Recognition of a TonB C-terminal domain by a designed minibinder

The target is the TonB C-terminal domain-containing protein of Longibacter salinarum.

Target sequence: MSGMEVISHTSKYLPACFVCCVLLLGGYGAEDSLGQADPVSPERDTVVVADRPPRMIGGMKALRAQVNYPDSARRQGIEGRVFVQFIVTTEGKPVDIKVVRGLHGALDQAAINAVGKMKFDPGLLNGEPTNVVMSLPVTFELDR

Starting binder sequence: DFAAYLYAKVKNMSKKEAKKFFDKFGDKFQDKLEFLDEMSEEDRKIFQKDMNEFMSIMYEYLNQ

Here is the predicted structure of the unmutated complex.
Amino acid sequence: MSGMEVISHTSKYLPACFVCCVLLLGGYGAEDSLGQADPVSPERDTVVVADRPPRMIGGMKALRAQVNYPDSARRQGIEGRVFVQFIVTTEGKPVDIKVVRGLHGALDQAAINAVGKMKFDPGLLNGEPTNVVMSLPVTFELDR
Amino acid sequence: DFAAYLYAKVKNMSKKEAKKFFDKFGDKFQDKLEFLDEMSEEDRKIFQKDMNEFMSIMYEYLNQ
């Protein structure tokens, strides 16, 4: 075992864990087979490092404006960071947003929702827009 | 290599120690994130690569 049967010493961190066959529970009806997925998406490899990284439009200020601090977490005094990772598509949209390290269920969902509302300039690889993994902390702070 | 550095730091830590390390390291990234748009593209590429590596290693260590 010379260590490269881990073919994927980096690719075990790749979106193979983001199996695009992970179906959302679309609130099924008994007789329907599948919910509708997004109608179009050319299958493209997703990269972890692009030549030009994606850029979040409006920066951290815009992200903070999208964050809703849930009342349940506010009343409990819960503060901290929710760390999220997602894919910025060639169209500049965030998809497959996952919580890498959570804090509290309501805060985790608020972080997903906030990132989901953001728009991005897509990353470039060899001059072409490509799907790129991006990671962000979402900070929840109460007034001191 | 940033990934190798992170692996070396956490490989002997308990999960509790690793969580503390990752939180502390997240503070350092947060400080830089406020200035991300002021960085050169080259520096931004490196910073975002490091953030992705940090997140991937944190995920692996905390979730297996």
């Amino acid at each position: 075992m010379s260590g490269m049967e881990v073919i994927s010493h980096t690719s075990k961190y790749l979106p193979a864990c983001f199996v695009c066959c992970v179906l959302l529970l679309g609130g099924y009806g008994a007789e329907d087979s599948l919910g509708q997925a997004d109608p179009v998406s050319p299958e493209r490899d997703t990269v972890v490092v692009a030549d030009r990284p994606p850029r979040m439009i409006g920066g951290m200020k815009a992200l903070r404006a999208q964050v809703n601090y849930p009342d349940s977490a506010r009343r409990q005094g819960i503060e901290g960071r929710v760390f999220v990772q997602f894919i910025v598509t060639t169209e500049g949209k965030p998809v497959d947003i996952k919580v890498v390290r959570g804090l509290h269920g309501a805060l985790d969902q608020a972080a997903i929702n906030a990132v989901g509302k953001m728009k991005f300039d897509p990353g470039l690889l060899n001059g072409e827009p490509t799907n790129v993994v991006m990671s962000l902390p979402v900070t929840f702070e109460l007034d001191r | 290599d940033f990934a190798a550095y992170l692996y070396a730091k956490v490989k002997n830590m308990s999960k509790k120690e690793a969580k503390k390390f990752f939180d502390k390291f997240g503070d350092k990234f947060q400080d830089k994130l406020e200035f991300l748009d002021e960085m050169s593209e080259e520096d931004r590429k490196i910073f975002q690569k490091d953030m992705n590596e940090f997140m991937s290693i944190m995920y692996e260590y905390l979730n297996q």

Every structure and every change in binding described here is a computed prediction, not a measurement.

The first design carries M55A, in the binder's third helix, and ranks better than the starting sequence. The methionine packs against F83, S135 and L136 on the target's strands, whereas alanine only grazes target Q85, V100 and S135. Meanwhile, binder M51 gains a contact with target L136. The long side chain may crowd this surface, so that trimming it lets the helix settle more comfortably. The M55A design becomes the parent sequence.

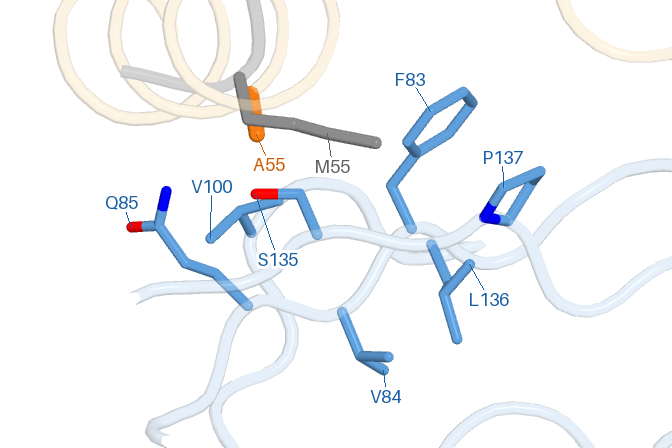
M55A near target F83, S135 and L136, with the old side chain in gray, the new one in orange and target residues in blue. Dashes in these pictures mark polar contacts in a single prediction; the text goes by what most predictions agree on, which may be fewer bonds.

K19D, in the second helix, is predicted to be harmless, with no clear gain. The lysine lies against target R101, and aspartate forms a salt bridge with it. Binder D23 also gains a salt bridge with target R81 and packs against R101. The charges look better matched, but the cost of drawing them out of water may offset their attraction. The mutation is not kept.

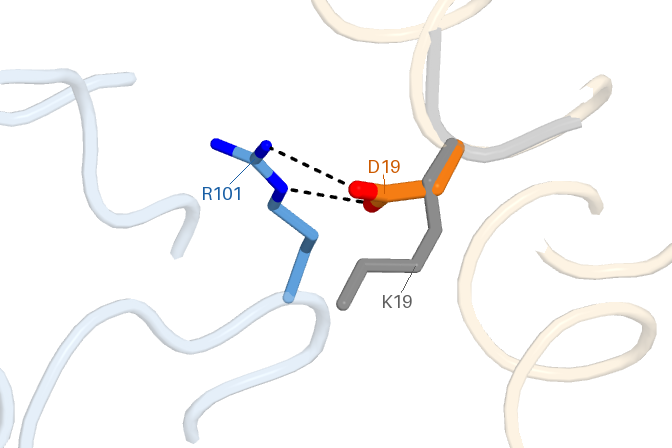
K19D beside target R101, with the old binder overlaid on the new pose.

With M51S, in the third helix, the modelled interaction gets weaker. Methionine rests on target L136, while the short, polar serine only brushes target S135. A new hydrogen bond from binder Q48 to the backbone of target V48 evidently does not compensate. The position appears to need some nonpolar bulk, and methionine stays.

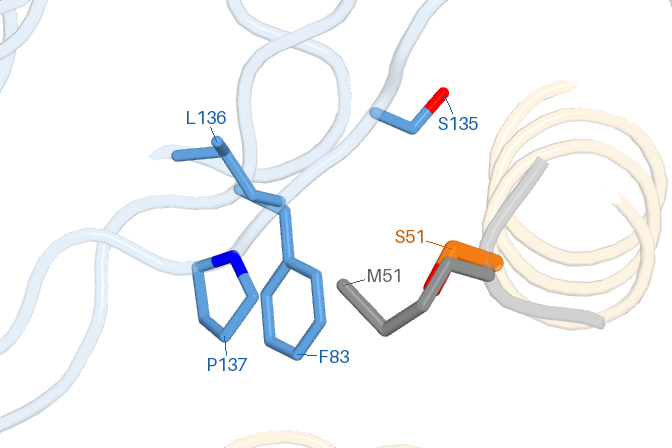
M51S near target F83, S135, L136 and P137.

R44Y, earlier in the same helix, ranks far lower than the parent sequence. The arginine lies along target loop residues P53 and R55 and donates a hydrogen bond to the backbone of P54, despite the like charge of R55 nearby. The tyrosine design cannot be placed on the target with confidence, so its contacts are unknown. A rigid ring probably cannot reproduce the way arginine combines a flexible stem for packing with a tip that reaches the backbone. Arginine is retained.

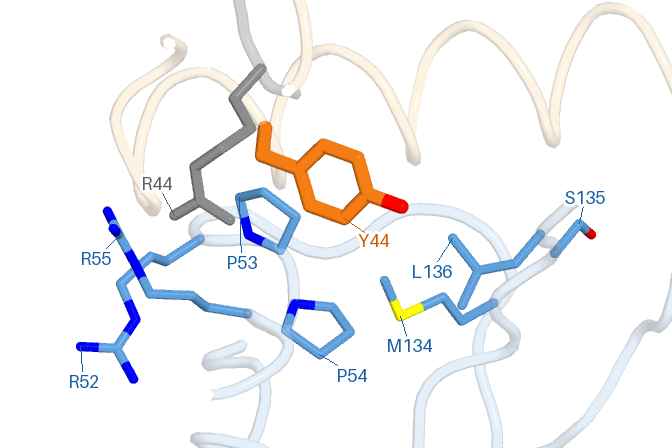
R44Y near target P53, P54 and R55, with the variant overlaid on the earlier design's pose.

F54L, also in the third helix, leaves the ranking about where it was. The binder's phenylalanine packs against target F83, which leucine only just reaches. Elsewhere, binder R44 and N63 gain hydrogen bonds to the backbones of target P53 and V100, respectively. Either the contact between the rings is dispensable or these bonds make up for it. The parent sequence is unchanged.

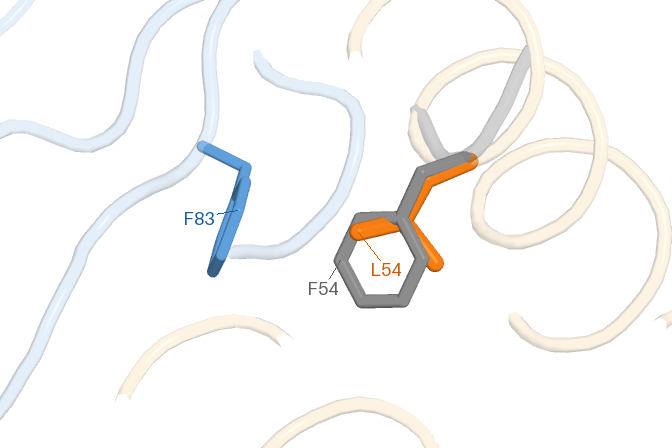
F54L beside target F83, with the old binder overlaid on the new pose.

Near the end of the third helix, Y59H is predicted to be tolerated, without benefit. Both rings pack against target V100, which may be all that this position requires. Binder R44 and N63 gain the same backbone hydrogen bonds as in the previous design, and binder M51 loses touch with target L136. Histidine is not adopted.

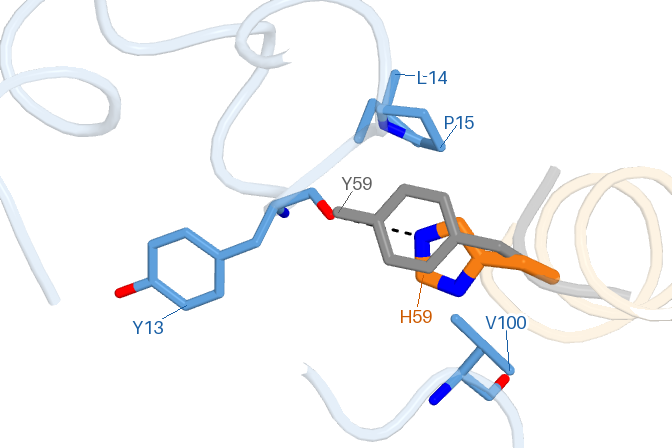
Y59H near target L14, P15 and V100.

N52A, in the middle of the third helix, is predicted to be severely damaging. The asparagine hydrogen-bonds to the backbones of target V48, V133 and S135, makes a further hydrogen bond with S135, and packs against both valines. Alanine keeps only glancing contact with target V48, Q85 and S135. An amide can both donate and accept hydrogen bonds, and here it seems to tie the binder to a target loop and strand at once, which a methyl group cannot do. The mutation is discarded.

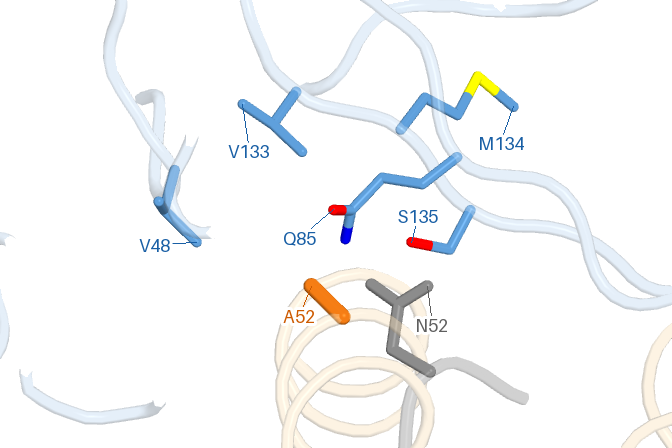
N52A among target V48, Q85, V133 and S135.

N52R, at the same position, ranks far worse as well. Whereas asparagine fits against target V48, V133 and S135, the arginine design yields no reliable bound structure. Arginine is a capable donor, but it is much longer and its side chain cannot serve as an acceptor. Together with the alanine result, this suggests that the site depends on the particular size and geometry of asparagine, which remains in place.

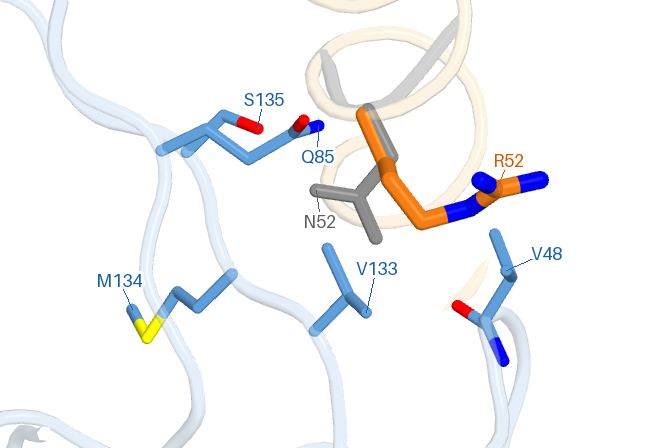
N52R near target V48, V133 and S135, with the variant overlaid on the earlier design's pose.

The next design, F54W, ranks lower than the parent sequence. Tryptophan packs against target F83 just as phenylalanine does. The backbone of binder N52 gains a hydrogen bond to target Q85 and binder M58 gains packing on V100, while binder M51 loses L136. That loss also occurs with Y59H at no cost, so the contacts do not readily explain the result. Since the smaller leucine is tolerated, the indole ring may simply be too large. Phenylalanine stays.

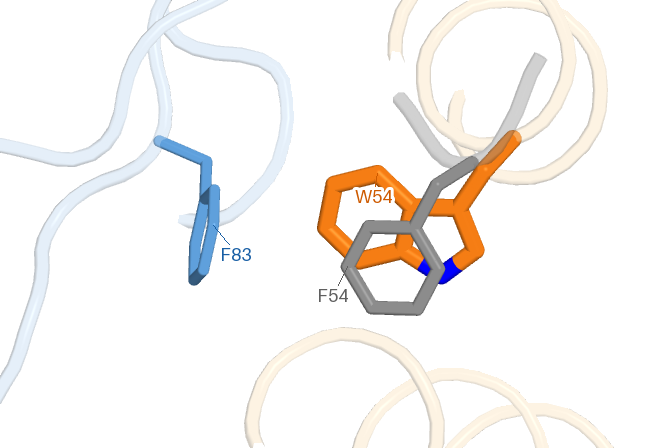
F54W beside target F83.

M51I makes no appreciable difference to the modelled interaction. Methionine contacts target L136, and isoleucine packs against target F83 and S135 instead. Set beside the poorer result for serine, this suggests that a sizeable hydrophobic side chain matters more here than the exact partner it touches. The parent sequence keeps methionine.

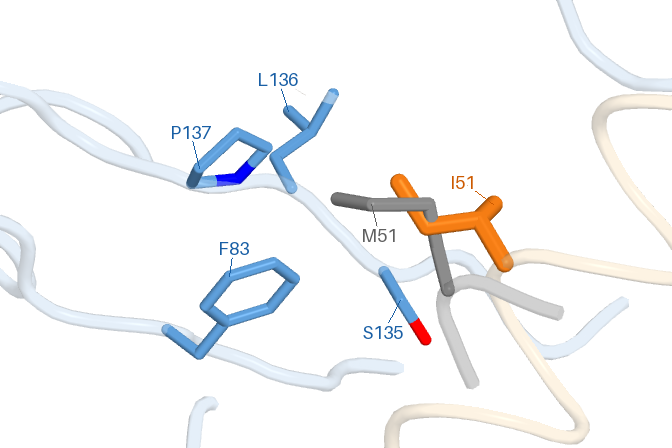
M51I near target F83, S135 and L136.

D27R, in the second helix, ranks level with the parent sequence. Aspartate forms a salt bridge with R81 on a target strand, whereas the new arginine packs against R81 and brings a like charge close to it. Guanidinium groups can stack, and water screens exposed charges, either of which could soften the reversal. This salt bridge appears not to be essential, although the mutation offers no gain and is not kept.

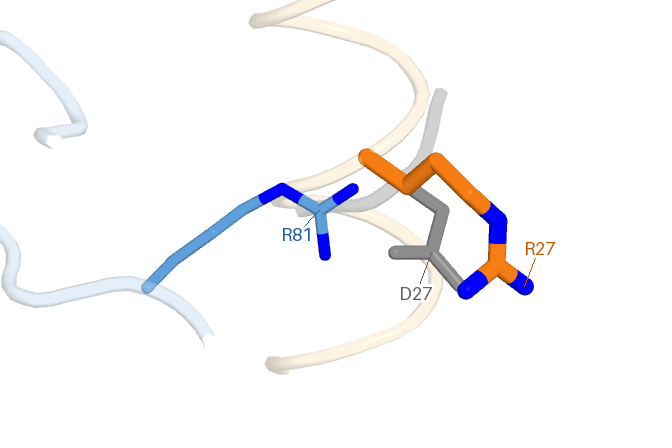
D27R beside target R81.

Further along that helix, E34K is likewise predicted to be harmless. Glutamate packs against M60 and pairs with R64, both in a target helix, while lysine makes no lasting contact with the target. Binder M51 again loses target L136. The glutamate's interactions seem to contribute little, perhaps because a flexible lysine can turn toward solvent at small cost. The parent sequence stands.

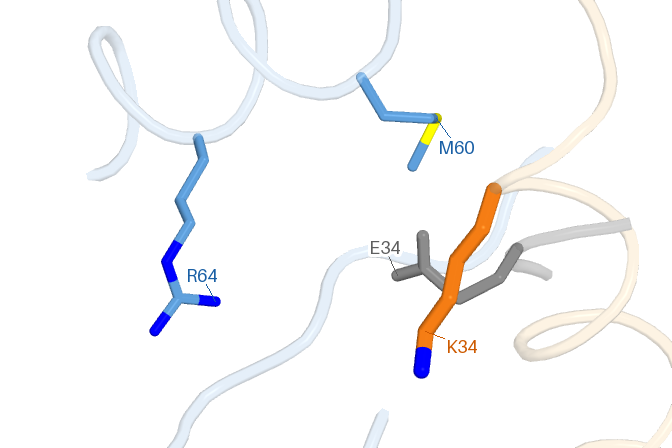
E34K near target M60 and R64.

With D27W, the design ranks far lower. The aspartate's salt bridge to target R81 is removed, and no trustworthy pose emerges for the variant. Losing the bridge is unlikely to be the whole cause, because arginine is tolerated here. More plausibly, a broad, rigid, largely nonpolar ring is a poor match for a site that accepts charged side chains of either sign. Aspartate is retained.

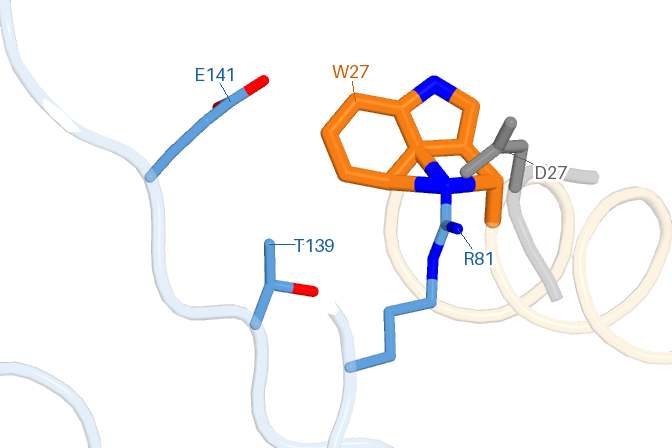
D27W near target R81, T139 and E141.

E41A, near the start of the third helix, has a neutral predicted effect. Glutamate lies against target loop residue R52 without forming a salt bridge, and alanine has no persistent contact with the target. This packing is probably peripheral to recognition. The mutation is not carried forward.

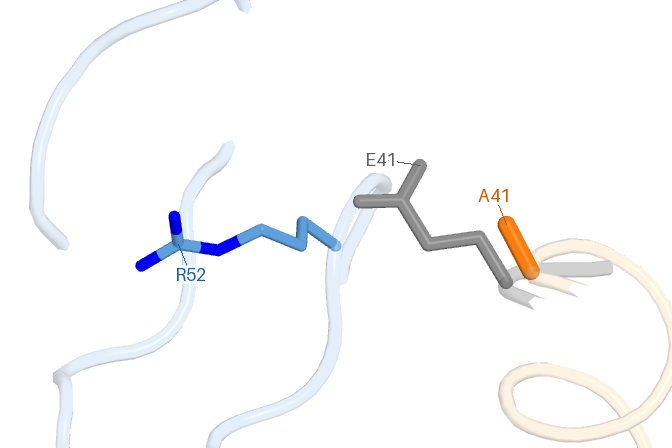
E41A beside target R52.

With G26E, in the second helix, the modelled interaction gets stronger. Glycine makes only marginal contact with target R81 and F83. Glutamate packs against both and forms salt bridges with target R81 and R101, and binder R44 gains a hydrogen bond to the backbone of target P53. The new side chain seems to fill a vacancy while placing its charge within reach of both arginines. Glutamate also favors a helix more than glycine does, which may contribute. This design, carrying M55A and G26E, becomes the parent sequence.

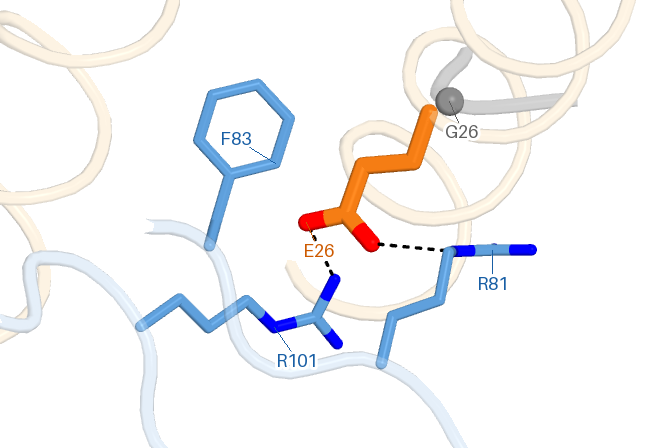
G26E among target R81, F83 and R101, with the old binder overlaid on the new pose.

L36A, late in the second helix, is predicted to be advantageous. Neither leucine nor alanine holds a steady contact with the target, so direct contacts do not account for the gain. The binder's pose does shift, and the smaller side chain may act indirectly by changing how the helices sit together. L36A joins the parent sequence.

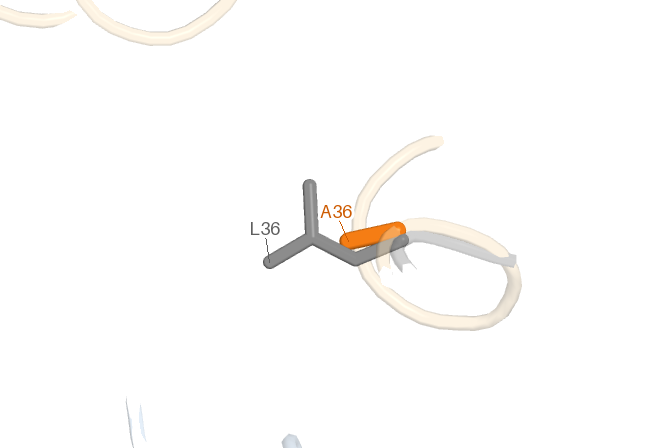
L36A, with no target residue close enough to be drawn.

L33F, in the same helix, is predicted to be very harmful. Leucine packs against target M60 and P137, and phenylalanine touches both of these as well as L136. Nothing in this wider contact explains the setback directly. The site may be sized for a branched aliphatic side chain, so that a flat, larger ring fits only with strain. Leucine stays.

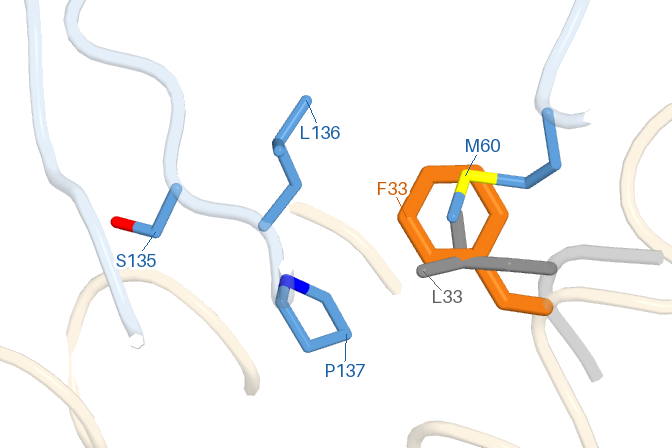
L33F among target M60, L136 and P137.

K19D, now made in the parent sequence containing G26E and L36A, again leaves the ranking essentially unchanged. Lysine places a positive charge near target R101. Aspartate replaces this with a salt bridge and a hydrogen bond from its own backbone, and binder F22 gains packing against R101. The same result in both backgrounds suggests that the charge at position 19 matters little, and the mutation is left out.

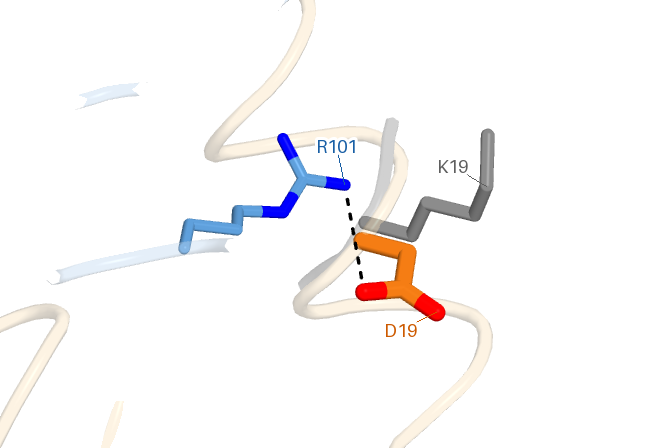
K19D beside target R101.

Q30E, in the second helix, ranks neither higher nor lower to any clear degree. Glutamine hydrogen-bonds to target T139. Glutamate preserves that bond, adds a salt bridge with target R81 and packs against P137, while binder L33 gains contact with L136. Because binder E26 and D27 already pair with R81, another acid may have little to add. Glutamine is kept.

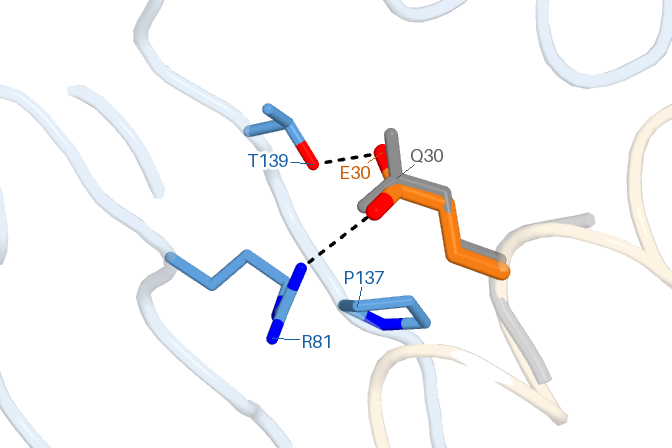
Q30E near target R81, P137 and T139.

The best design overall combines G26E, L36A and M55A. It ranks far better than the starting sequence, and its interface is predicted with confidence.

Final binder sequence: DFAAYLYAKVKNMSKKEAKKFFDKFEDKFQDKLEFADEMSEEDRKIFQKDMNEFASIMYEYLNQ

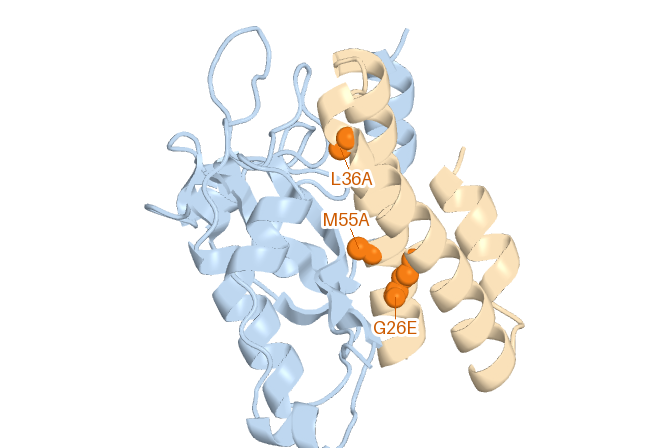
The final complex, with the target in pale blue, the binder in pale orange and the side chains that differ from the start as orange spheres.

Against this target, the predictions favor a binder anchored by its second and third helices. The most demanding positions tested are N52, whose amide bonds to target V48, V133 and S135; R44, which lies along the target loop from P53 to R55; and L33, which fits against target M60 and P137. Glutamate is favored at binder position 26, where it packs on target F83 and reaches both R81 and R101.

Around target F83 and V100, the predictions favor nonpolar side chains of controlled size: alanine at binder position 55, methionine or isoleucine at 51, and phenylalanine or leucine at 54. Tyrosine and histidine serve about equally at 59. Alanine is also preferred to leucine at 36, away from direct contact.

The changes to avoid are bulky aromatic replacements at binder positions 27, 33, 44 and 54, serine at 51, and alanine or arginine at 52. The charge changes tried at 19, 27, 30, 34 and 41 have little predicted effect, so an added salt bridge is not in itself a sign of a better design. The predictions favor side chains that fit the available space and preserve the hydrogen bonds to the target's backbone.